# Mutational Analysis of an Antibody Fv Against Glutaredoxin from *Herpetosiphon*

Target, glutaredoxin (possibly one domain of it): MDWQLYMRPGCHLCDEAEQWLEALAHEFQAQLVCINILDDITVYERYKYKIPVLQIAAQSWYYPFNETTIRNALNSIPNPNQGV

Starting antibody Fv, with each chain numbered sequentially from its own first residue: VH: QVQLQQSDAELVKPGASVKISCKASGYTFTDFNMHWVKQKPEQGLEWIGYIEPESGDTKYNEKFKGKATLTADKSSSTAYMQLNSLTSEDSAVYFCKMGAYGYWGQGTTLTVSS VL: DIVMTQSQKFMSTSLGNRVSVTCKASQNVLDYVAWFQQKPGQSPKTLIYSASTRASGVPDRFTGSGSGTDFTLTINNVQSEDLAEYFCQQDTKGTVTFGGGTKLEIK

Computed backbone of the complex, before any changes:
């Protein structure tokens, strides 16, 4: 299951989040996919003030969030399938 | 394709009110704020404000508070701007715009004449 | 309020030349700057967002540069269809202000 991180170059908070998310995704046997919001003007407009934004399946976390928050959310899922 | 269709040009008397419409198509109306911009000949562009169509929440340029009232009708995908207490300084072309960077409507010319 | 100043109201050039339109912000706007092109009798069209990112379908002869307070739109190899007015815009904190515009004439 791919984890999606909305980010852009030059976003220091995005860089920090990417580093620990890469490790956490590996631990949960997932792949982190970074989405550069500059690549699409509508994505940019939606997220430019909000990045970093993490999306896993149907759930999104807007900054601030941290490894503990995400780990707790993932461990509280009774079935590791993330739904549709 | 994205299209913003504005209502026709208006000729009105000082002191009246006018309501300009902007019908959106080609995208999900509630995904973007609807911005309004004033353009007078030789004076450039002035941002009036925006409305969040989902919530109805608005943000205004201080200069236009009390002058402009922004509303939206989700069921018809139409945004509206009402201008009150019109004077000749309100004569301009008014644009709606999808978000800060998106598509612009064709413009509505308002002429306030005694 | 953040003031966006385009010091050149008019510019004139010849086909094939390179021109630069400048925009100065009264305070740091990071890279939340966009450029619009308005051809005579038409609605504005987005050229550049995030200071230097071209919108889809915009020729690569249009380039944006700058950050902080000083921004430039550069048009290389000017074409006849570039006859237009060019506006900068900032939206750093959700409110929007425009530059006064620069009219480009082509001899």
């Amino acid at each position: 299951m791919d984890w999606q991180l909305y980010m852009r170059p030059g976003c220091h908070l995005c860089d920090e989040a990417e580093q620990w998310l890469e490790a956490l995704a590996h631990e949960f046997q997932a792949q982190l996919v970074c989405i550069n919001i500059l690549d699409d003007i509508t994505v940019y407009e939606r997220y430019k003030y909000k990045i970093p934004v993490l999306q896993i399946a149907a759930q999104s976390w807007y900054y601030p969030f941290n490894e503990t928050t995400i780990r707790n959310a993932l461990n509280s899922i009774p079935n590791p399938n993330q739904g549709v | 394709q994205v299209q913003l269709q504005q209502s026709d040009a208006e000729l009105v008397k000082p002191g009246a009110s006018v309501k300009i419409s902007c019908k959106a198509s080609g995208y999900t109306f509630t995904d973007f704020n609807m911005h309004w911009v004033k353009q007078k000949p030789e004076q450039g562009l002035e941002w009036i404000g925006y409305i969040e169509p989902e919530s109805g929440d608005t943000k205004y340029n201080e200069k236009f508070k009390g002058k402009a009232t922004l509303t939206a009708d989700k069921s018809s995908s139409t945004a509206y701007m009402q201008l009150n207490s019109l004077t000749s300084e309100d004569s301009a072309v008014y644009f709606c715009k999808m978000g800060a960077y998106g598509y612009w409507g064709q413009g509505t010319t308002l002429t306030v004449s005694s | 309020d953040i003031v966006m100043t385009q010091s050149q109201k008019f510019m004139s050039t010849s086909l094939g030349n390179r021109v630069s339109v400048t925009c100065k912000a009264s305070q740091n706007v990071l890279d939340y700057v966009a450029w619009f092109q308005q051809k005579p009798g038409q609605s504005p069209k987005t050229l550049i967002y995030s200071a230097s990112t071209r919108a889809s379908g915009v020729p690569d002869r249009f380039t944006g540069s700058g950050s902080g307070t000083d921004f430039t739109l550069t048009i290389n190899n000017v074409q006849s269809e570039d006859l237009a007015e060019y506006f900068c815009q900032q939206d750093t904190k959700g409110t929007v202000t425009f530059g006064g515009g620069t009219k480009l004439e082509i001899k």

The structures and the binding outcomes reported here were both computed, the outcomes being scored from predicted structures, and nothing was measured.

## Light-chain S50W

The light-chain mutation S50W was predicted to diminish binding strongly relative to the baseline, at this point the starting design. S50, in CDR-L2, rested against target Y44. The mutant's interface was not predicted reliably, so the contacts of W50 could not be read. The likeliest reason is size: a large indole replaced a very small side chain at a spot already in contact with the target. The baseline was unchanged.

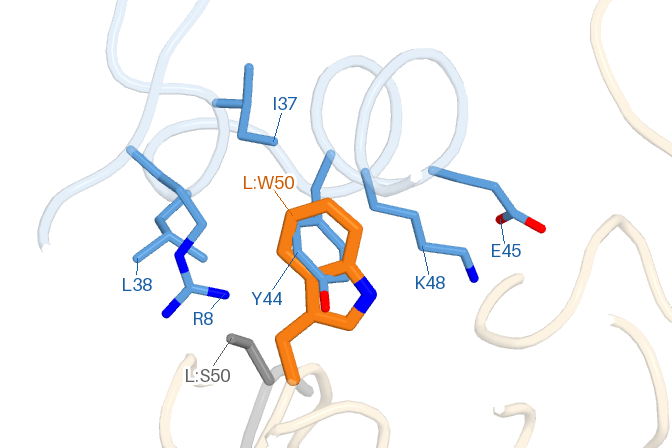
Light-chain S50W, laid onto the earlier design's pose, with the old side chain in gray, the new one in orange and target residues including R8, L38, Y44 and K48 in blue. Throughout, dashed lines are the polar contacts of just the one model drawn; the text goes by what most predictions agree on, which may be fewer bonds.

## Heavy-chain Y101F

Heavy-chain Y101F removed only a hydroxyl group, and the mutant scored below the baseline. In CDR-H3, Y101 had lain against target I41, Y44, E45 and K48 and hydrogen-bonded to K48. F101 kept the contacts with Y44, E45 and K48 but lost I41 and the K48 hydrogen bond. New backbone hydrogen bonds to E45, from F101 and G102, did not make up the difference. Losing the polar hydroxyl probably contributed, though light-chain Y32 and G94 also each lost a contact. The starting design remained the baseline.

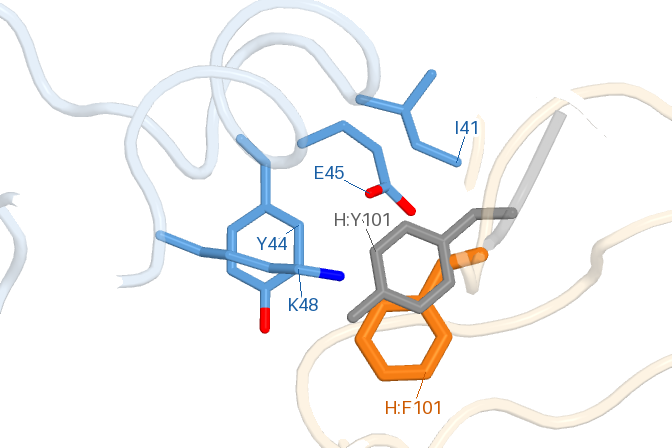
Heavy-chain Y101F beside target residues I41, Y44, E45 and K48.

## Heavy-chain F32Y with heavy-chain Y101W

With F32Y in CDR-H1 and Y101W in CDR-H3, both on the heavy chain, predicted affinity was far lower. F32 had covered target T42 and E45, while Y101 had made the contacts described above. Neither new side chain could be placed with confidence. Both mutations added bulk to side chains already at the interface, which may have been hard to accommodate, but the pair does not show which one mattered more. The baseline stayed as it was.

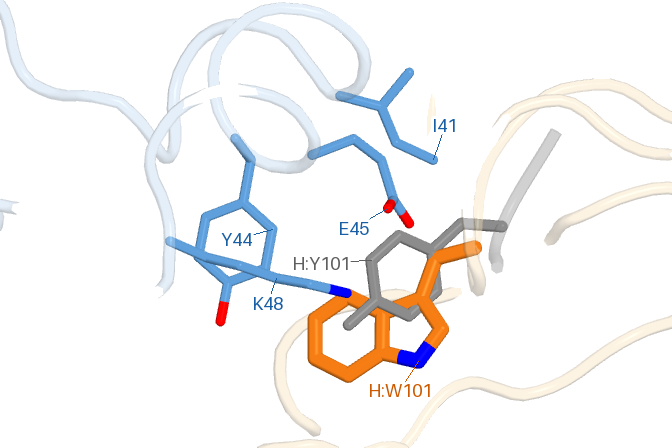
Heavy-chain Y101W beside target residues I41, Y44, E45 and K48.

## Heavy-chain G99I with light-chain Y49D

The double mutant carrying heavy-chain G99I and light-chain Y49D scored far below the baseline. G99, in CDR-H3, had made only marginal contact with target E45. Y49, a framework residue, did much more: its side chain hydrogen-bonded to the backbone of L38 and I41 and lay against I41 and Y44. The mutant's contacts were not resolved. Replacing an aromatic ring with a short, charged side chain plausibly cost packing, but the share owed to G99I is unknown. Neither mutation was kept.

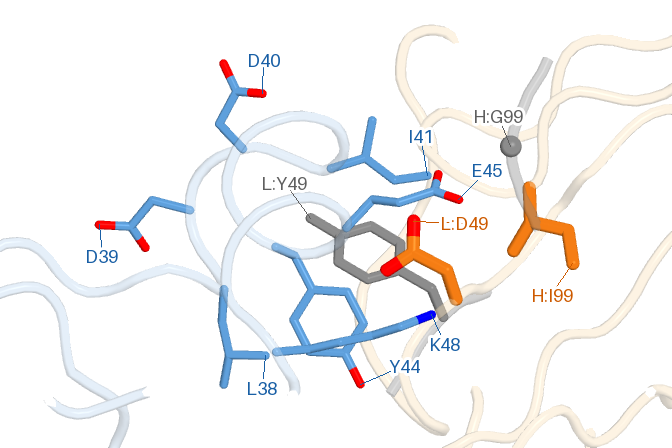
Light-chain Y49D and heavy-chain G99I, laid onto the earlier design's pose, near target residues including L38, I41, Y44 and E45.

## Light-chain Y49E

Light-chain Y49E, tested alone, was predicted to weaken binding greatly. The mutation again put an acid where Y49 had combined hydrogen bonds to the L38 and I41 backbone with packing against I41 and Y44. No dependable placement was obtained for E49. Because nothing else changed, the loss can be assigned to this position, and the missing aromatic surface is a reasonable explanation. The baseline still carried Y49.

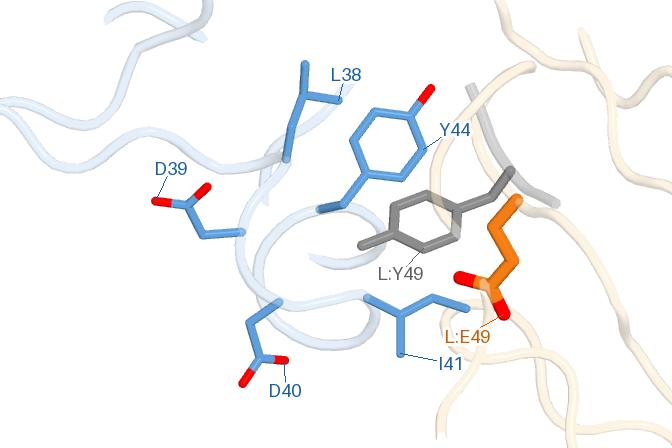
Light-chain Y49E, laid onto the earlier design's pose, near target residues L38, D39, D40, I41 and Y44.

## Light-chain Y32Q

Predicted affinity was much lower for the light-chain mutant Y32Q. In CDR-L1, Y32 had hydrogen-bonded through its side chain to the backbone of target K48 and lain against K48 and Y49. Glutamine is polar and can hydrogen-bond, but it has no aromatic ring, so reduced packing probably mattered. Its actual contacts remained uncertain in the model. Y32 was retained.

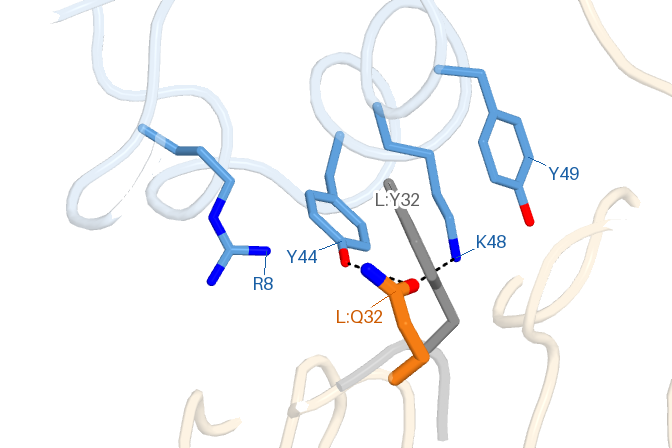
Light-chain Y32Q near target residues R8, Y44, K48 and Y49.

## Light-chain Y32G with light-chain Y49R

Light-chain Y32G and Y49R together produced a mutant that scored far below the baseline. Glycine removed the whole Y32 side chain, which had served K48 and Y49, while arginine replaced the Y49 ring, which had served L38, I41 and Y44. The new interface was not modelled reliably. Loss of two aromatic side chains is the simplest inference, although the effects cannot be separated. The baseline did not change.

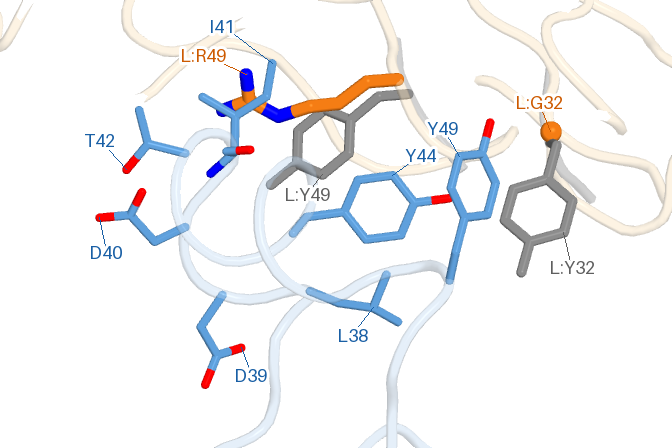
Light-chain Y49R and Y32G, laid onto the earlier design's pose, near target residues including L38, I41, Y44 and Y49.

## Heavy-chain Y101R with light-chain Y49F

Combining heavy-chain Y101R with light-chain Y49F was also predicted to diminish binding by a large margin. Y101R placed a positive charge where Y101 had met target K48, itself positively charged, so repulsion is possible. Y49F kept the ring but removed the hydroxyl that could bond to the L38 and I41 backbone. Without a trustworthy pose, the loss could not be divided between them. Both tyrosines stayed in the baseline.

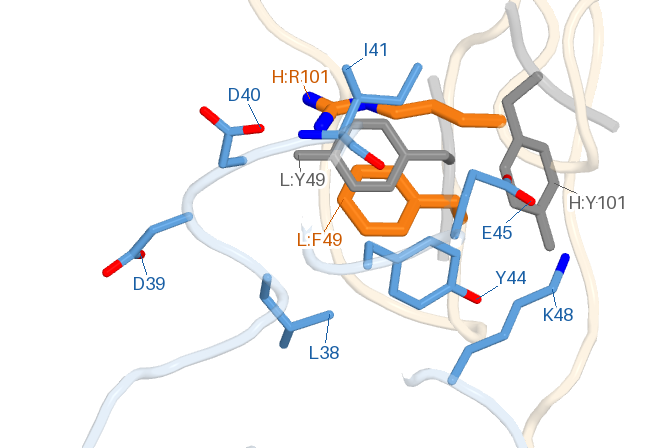
Heavy-chain Y101R and light-chain Y49F near target residues including L38, I41, Y44, E45 and K48.

## Heavy-chain F32N

The heavy-chain mutation F32N was predicted to boost binding, and the mutant became the new baseline. F32, in CDR-H1, had rested against target T42 and E45. N32 gave up that packing, and its side chain hydrogen-bonded to the backbone of T42 instead. Heavy-chain G102 also gained a backbone hydrogen bond to E45. A compact, polar amide probably suited this polar patch better than a phenyl ring.

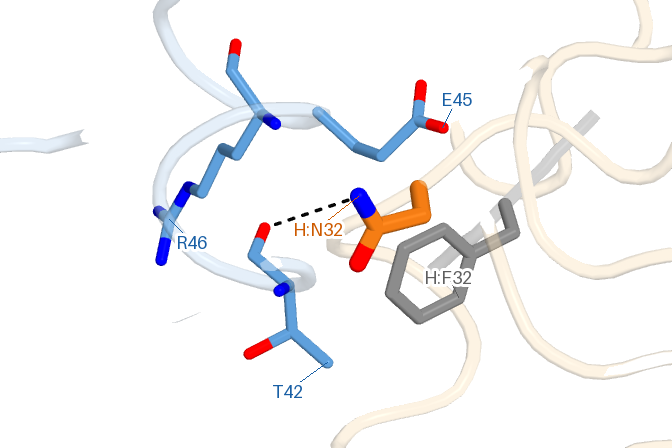
Heavy-chain F32N near target residues T42, E45 and R46.

## Light-chain S50D

Against the F32N baseline, light-chain S50D scored lower. On paper the contacts improved: S50 had rested against target Y44, whereas D50 formed a salt bridge with R8, hydrogen-bonded to Y44 and touched both L38 and Y44. The listed contacts therefore do not explain the loss. Serine was kept.

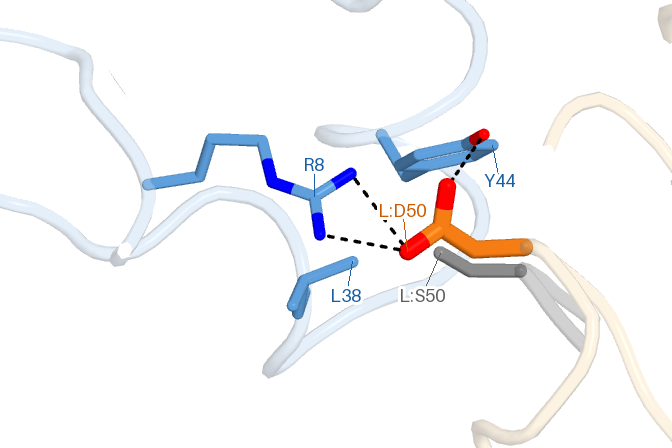
Light-chain S50D near target residues R8, L38 and Y44.

## Light-chain A55L

Light-chain A55L, in CDR-L2, left predicted affinity essentially unchanged. A55 had no steady contact with the target, while L55 reached I41, and light-chain Y49 gained contact with L38. Heavy-chain Y101, however, lost its contact with I41. The added greasy surface may simply have been offset by that loss. The mutation was not carried forward.

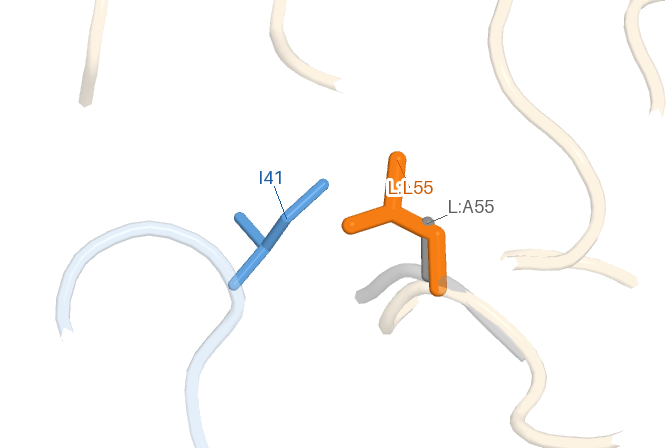
Light-chain A55L near target residue I41.

## Heavy-chain Y101S with light-chain K93G

The double mutant with heavy-chain Y101S and light-chain K93G scored far above the baseline and replaced it. In the F32N design, Y101 lay against target I41, Y44 and E45 and made a backbone hydrogen bond to E45. S101 kept the backbone bond and added one from its side chain to E45. Heavy-chain N32 now also touched E45 and R46 and hydrogen-bonded to the R46 backbone, although G102 lost its bond to E45. K93, in CDR-L3, had no steady target contact, and G93 met Y49 only marginally. A smaller residue at 101 may have let CDR-H1 sit closer, but the two mutations were not tested apart.

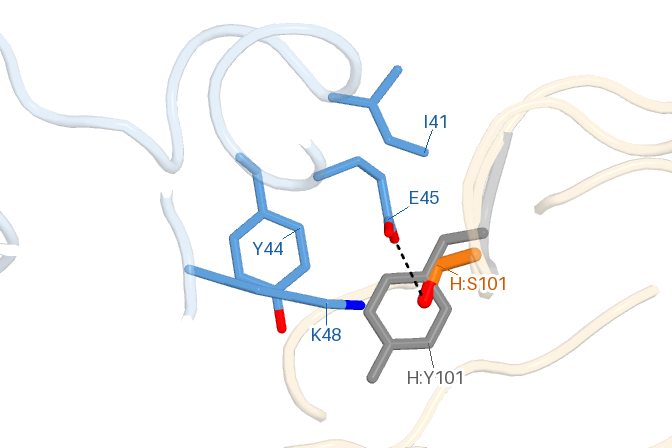
Heavy-chain Y101S near target residues I41, Y44, E45 and K48.

## Heavy-chain S101H

Changing the new serine to histidine, heavy-chain S101H, lowered predicted affinity. H101 retained the backbone hydrogen bond to target E45 and lay against that residue, but the side-chain hydrogen bond made by S101 was gone. Histidine's bulk, the lost bond or both could account for the decline. S101 remained in the baseline.

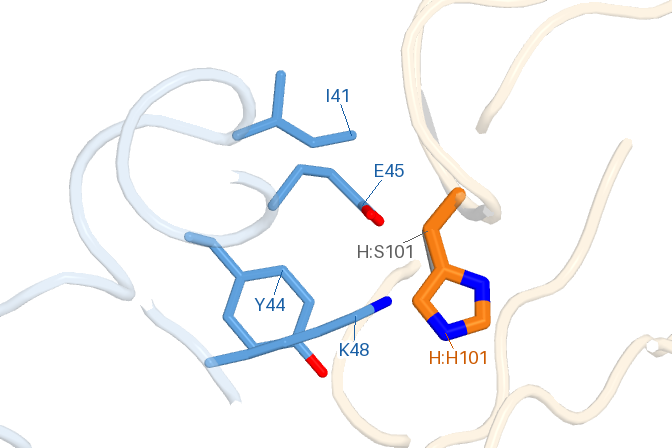
Heavy-chain S101H near target residues I41, Y44, E45 and K48.

## Light-chain D91E

Light-chain D91E was predicted to diminish binding, even though the charge was conserved. D91, in CDR-L3, made a salt bridge with target K48 and both backbone and side-chain hydrogen bonds to Y49, with the like charge of E45 nearby. E91 reproduced all of this and added packing against K48. The contacts give no clear cause; the longer side chain may have fitted less comfortably. The baseline kept D91.

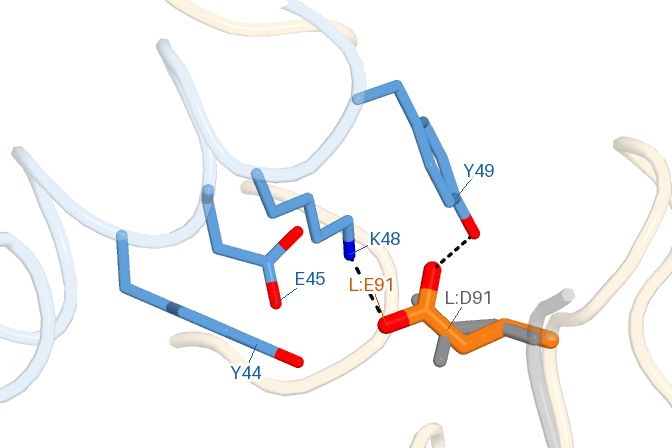
Light-chain D91E near target residues Y44, E45, K48 and Y49.

## Light-chain Y49H with light-chain D91E

When light-chain Y49H was joined to light-chain D91E, the mutant scored far below the baseline, a larger drop than D91E gave alone. H49 still touched target L38, I41 and Y44 but lost its hydrogen bond to the I41 backbone. Light-chain Y32 lost its contacts with K48, and S50 exchanged a hydrogen bond to R8 for one to Y44. T46 gained contact with I41. The comparison suggests that Y49H added to the cost, perhaps because histidine is a smaller aromatic residue. Neither mutation was adopted.

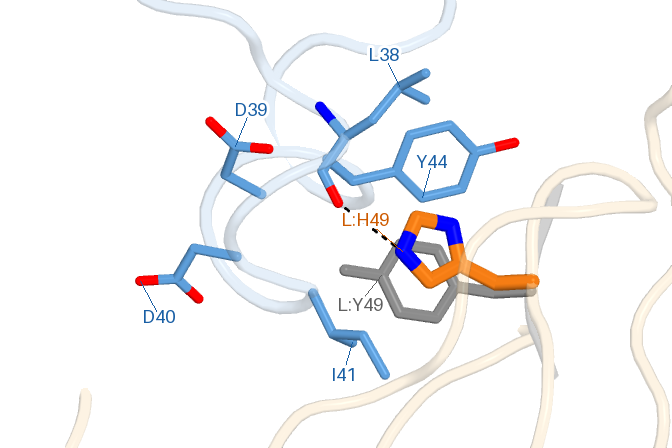
Light-chain Y49H near target residues L38, D39, D40, I41 and Y44.

## Light-chain T53S

For light-chain T53S, no meaningful change was predicted. Both T53 and S53, in CDR-L2, made only slight contact with target L38. Removing one methyl group at the edge of the interface probably had little to disturb. The baseline stood.

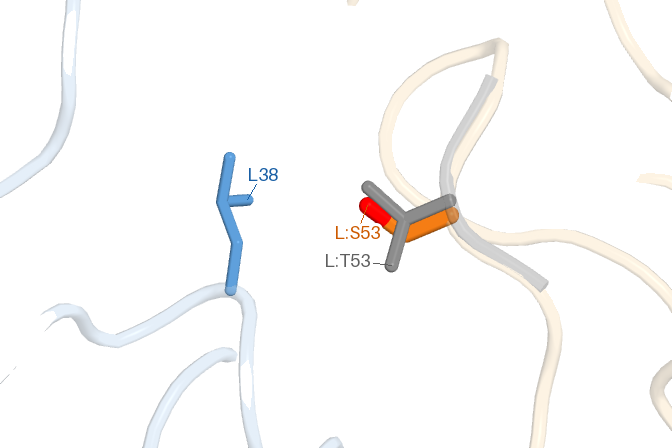
Light-chain T53S near target residue L38.

## Heavy-chain G99H

Heavy-chain G99H scored below the baseline. H99 gained packing against target E45, which G99 had only grazed. Meanwhile, heavy-chain N32 lost its hydrogen bonds to the T42 and R46 backbone and its contact with E45. The bulkier residue probably displaced N32 from this shared area. G99 was retained.

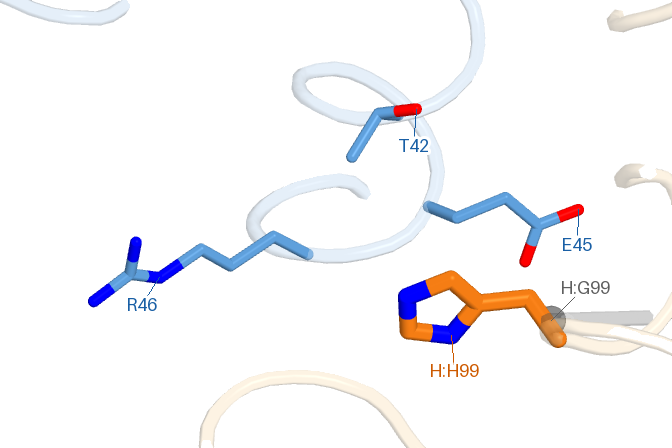
Heavy-chain G99H near target residues T42, E45 and R46.

## Final design

The best design overall combined heavy-chain F32N and Y101S with light-chain K93G, and it scored far above the starting design.

Final antibody Fv, heavy and light chains: VH: QVQLQQSDAELVKPGASVKISCKASGYTFTDNNMHWVKQKPEQGLEWIGYIEPESGDTKYNEKFKGKATLTADKSSSTAYMQLNSLTSEDSAVYFCKMGASGYWGQGTTLTVSS VL: DIVMTQSQKFMSTSLGNRVSVTCKASQNVLDYVAWFQQKPGQSPKTLIYSASTRASGVPDRFTGSGSGTDFTLTINNVQSEDLAEYFCQQDTGGTVTFGGGTKLEIK

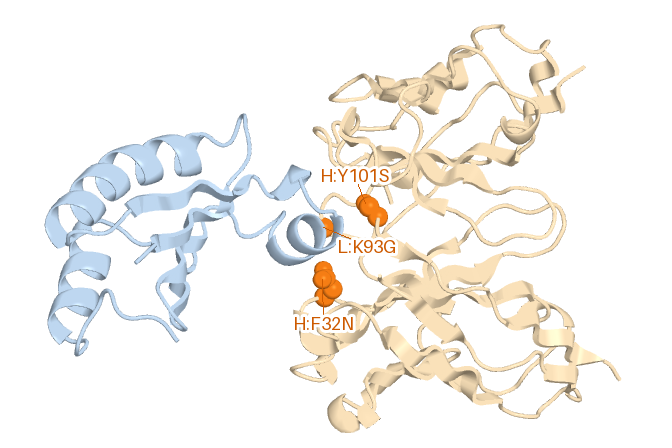
The whole final complex, with the target in pale blue, the binder in pale orange and the side chains that differ from the start as orange spheres.

## What this target wants from a binder

The predictions favored small, polar heavy-chain residues around target T42, E45 and R46. Asparagine at heavy-chain 32 bonded to the backbone there, and serine at 101 bonded to E45. Serine outscored histidine at 101, but its advantage over tyrosine was seen only alongside K93G. Heavy-chain 99 was best left as glycine: histidine alone lowered the score, and isoleucine failed in a pair. In the final model, heavy-chain D31 also formed a salt bridge with R46, though it was never varied.

On the light chain, the predictions favored tyrosine at 32 and 49. Y32 served K48 and Y49, while Y49 served L38, I41 and Y44. Glutamine at 32 and glutamate at 49 were each strongly unfavorable alone; the other replacements there were tested only in pairs. Serine suited position 50 better than tryptophan or aspartate, even though aspartate gained a salt bridge.

Acids also suited the target's basic residues: light-chain D91 paired with K48, where the longer glutamate scored lower, and the untested D31 paired with R8. Positions 53 and 55 tolerated the single changes tried. Overall, the predictions advise against bulk at heavy-chain 99 and 101 or light-chain 50, against losing the light-chain tyrosines, and against judging a mutation by its number of new contacts alone.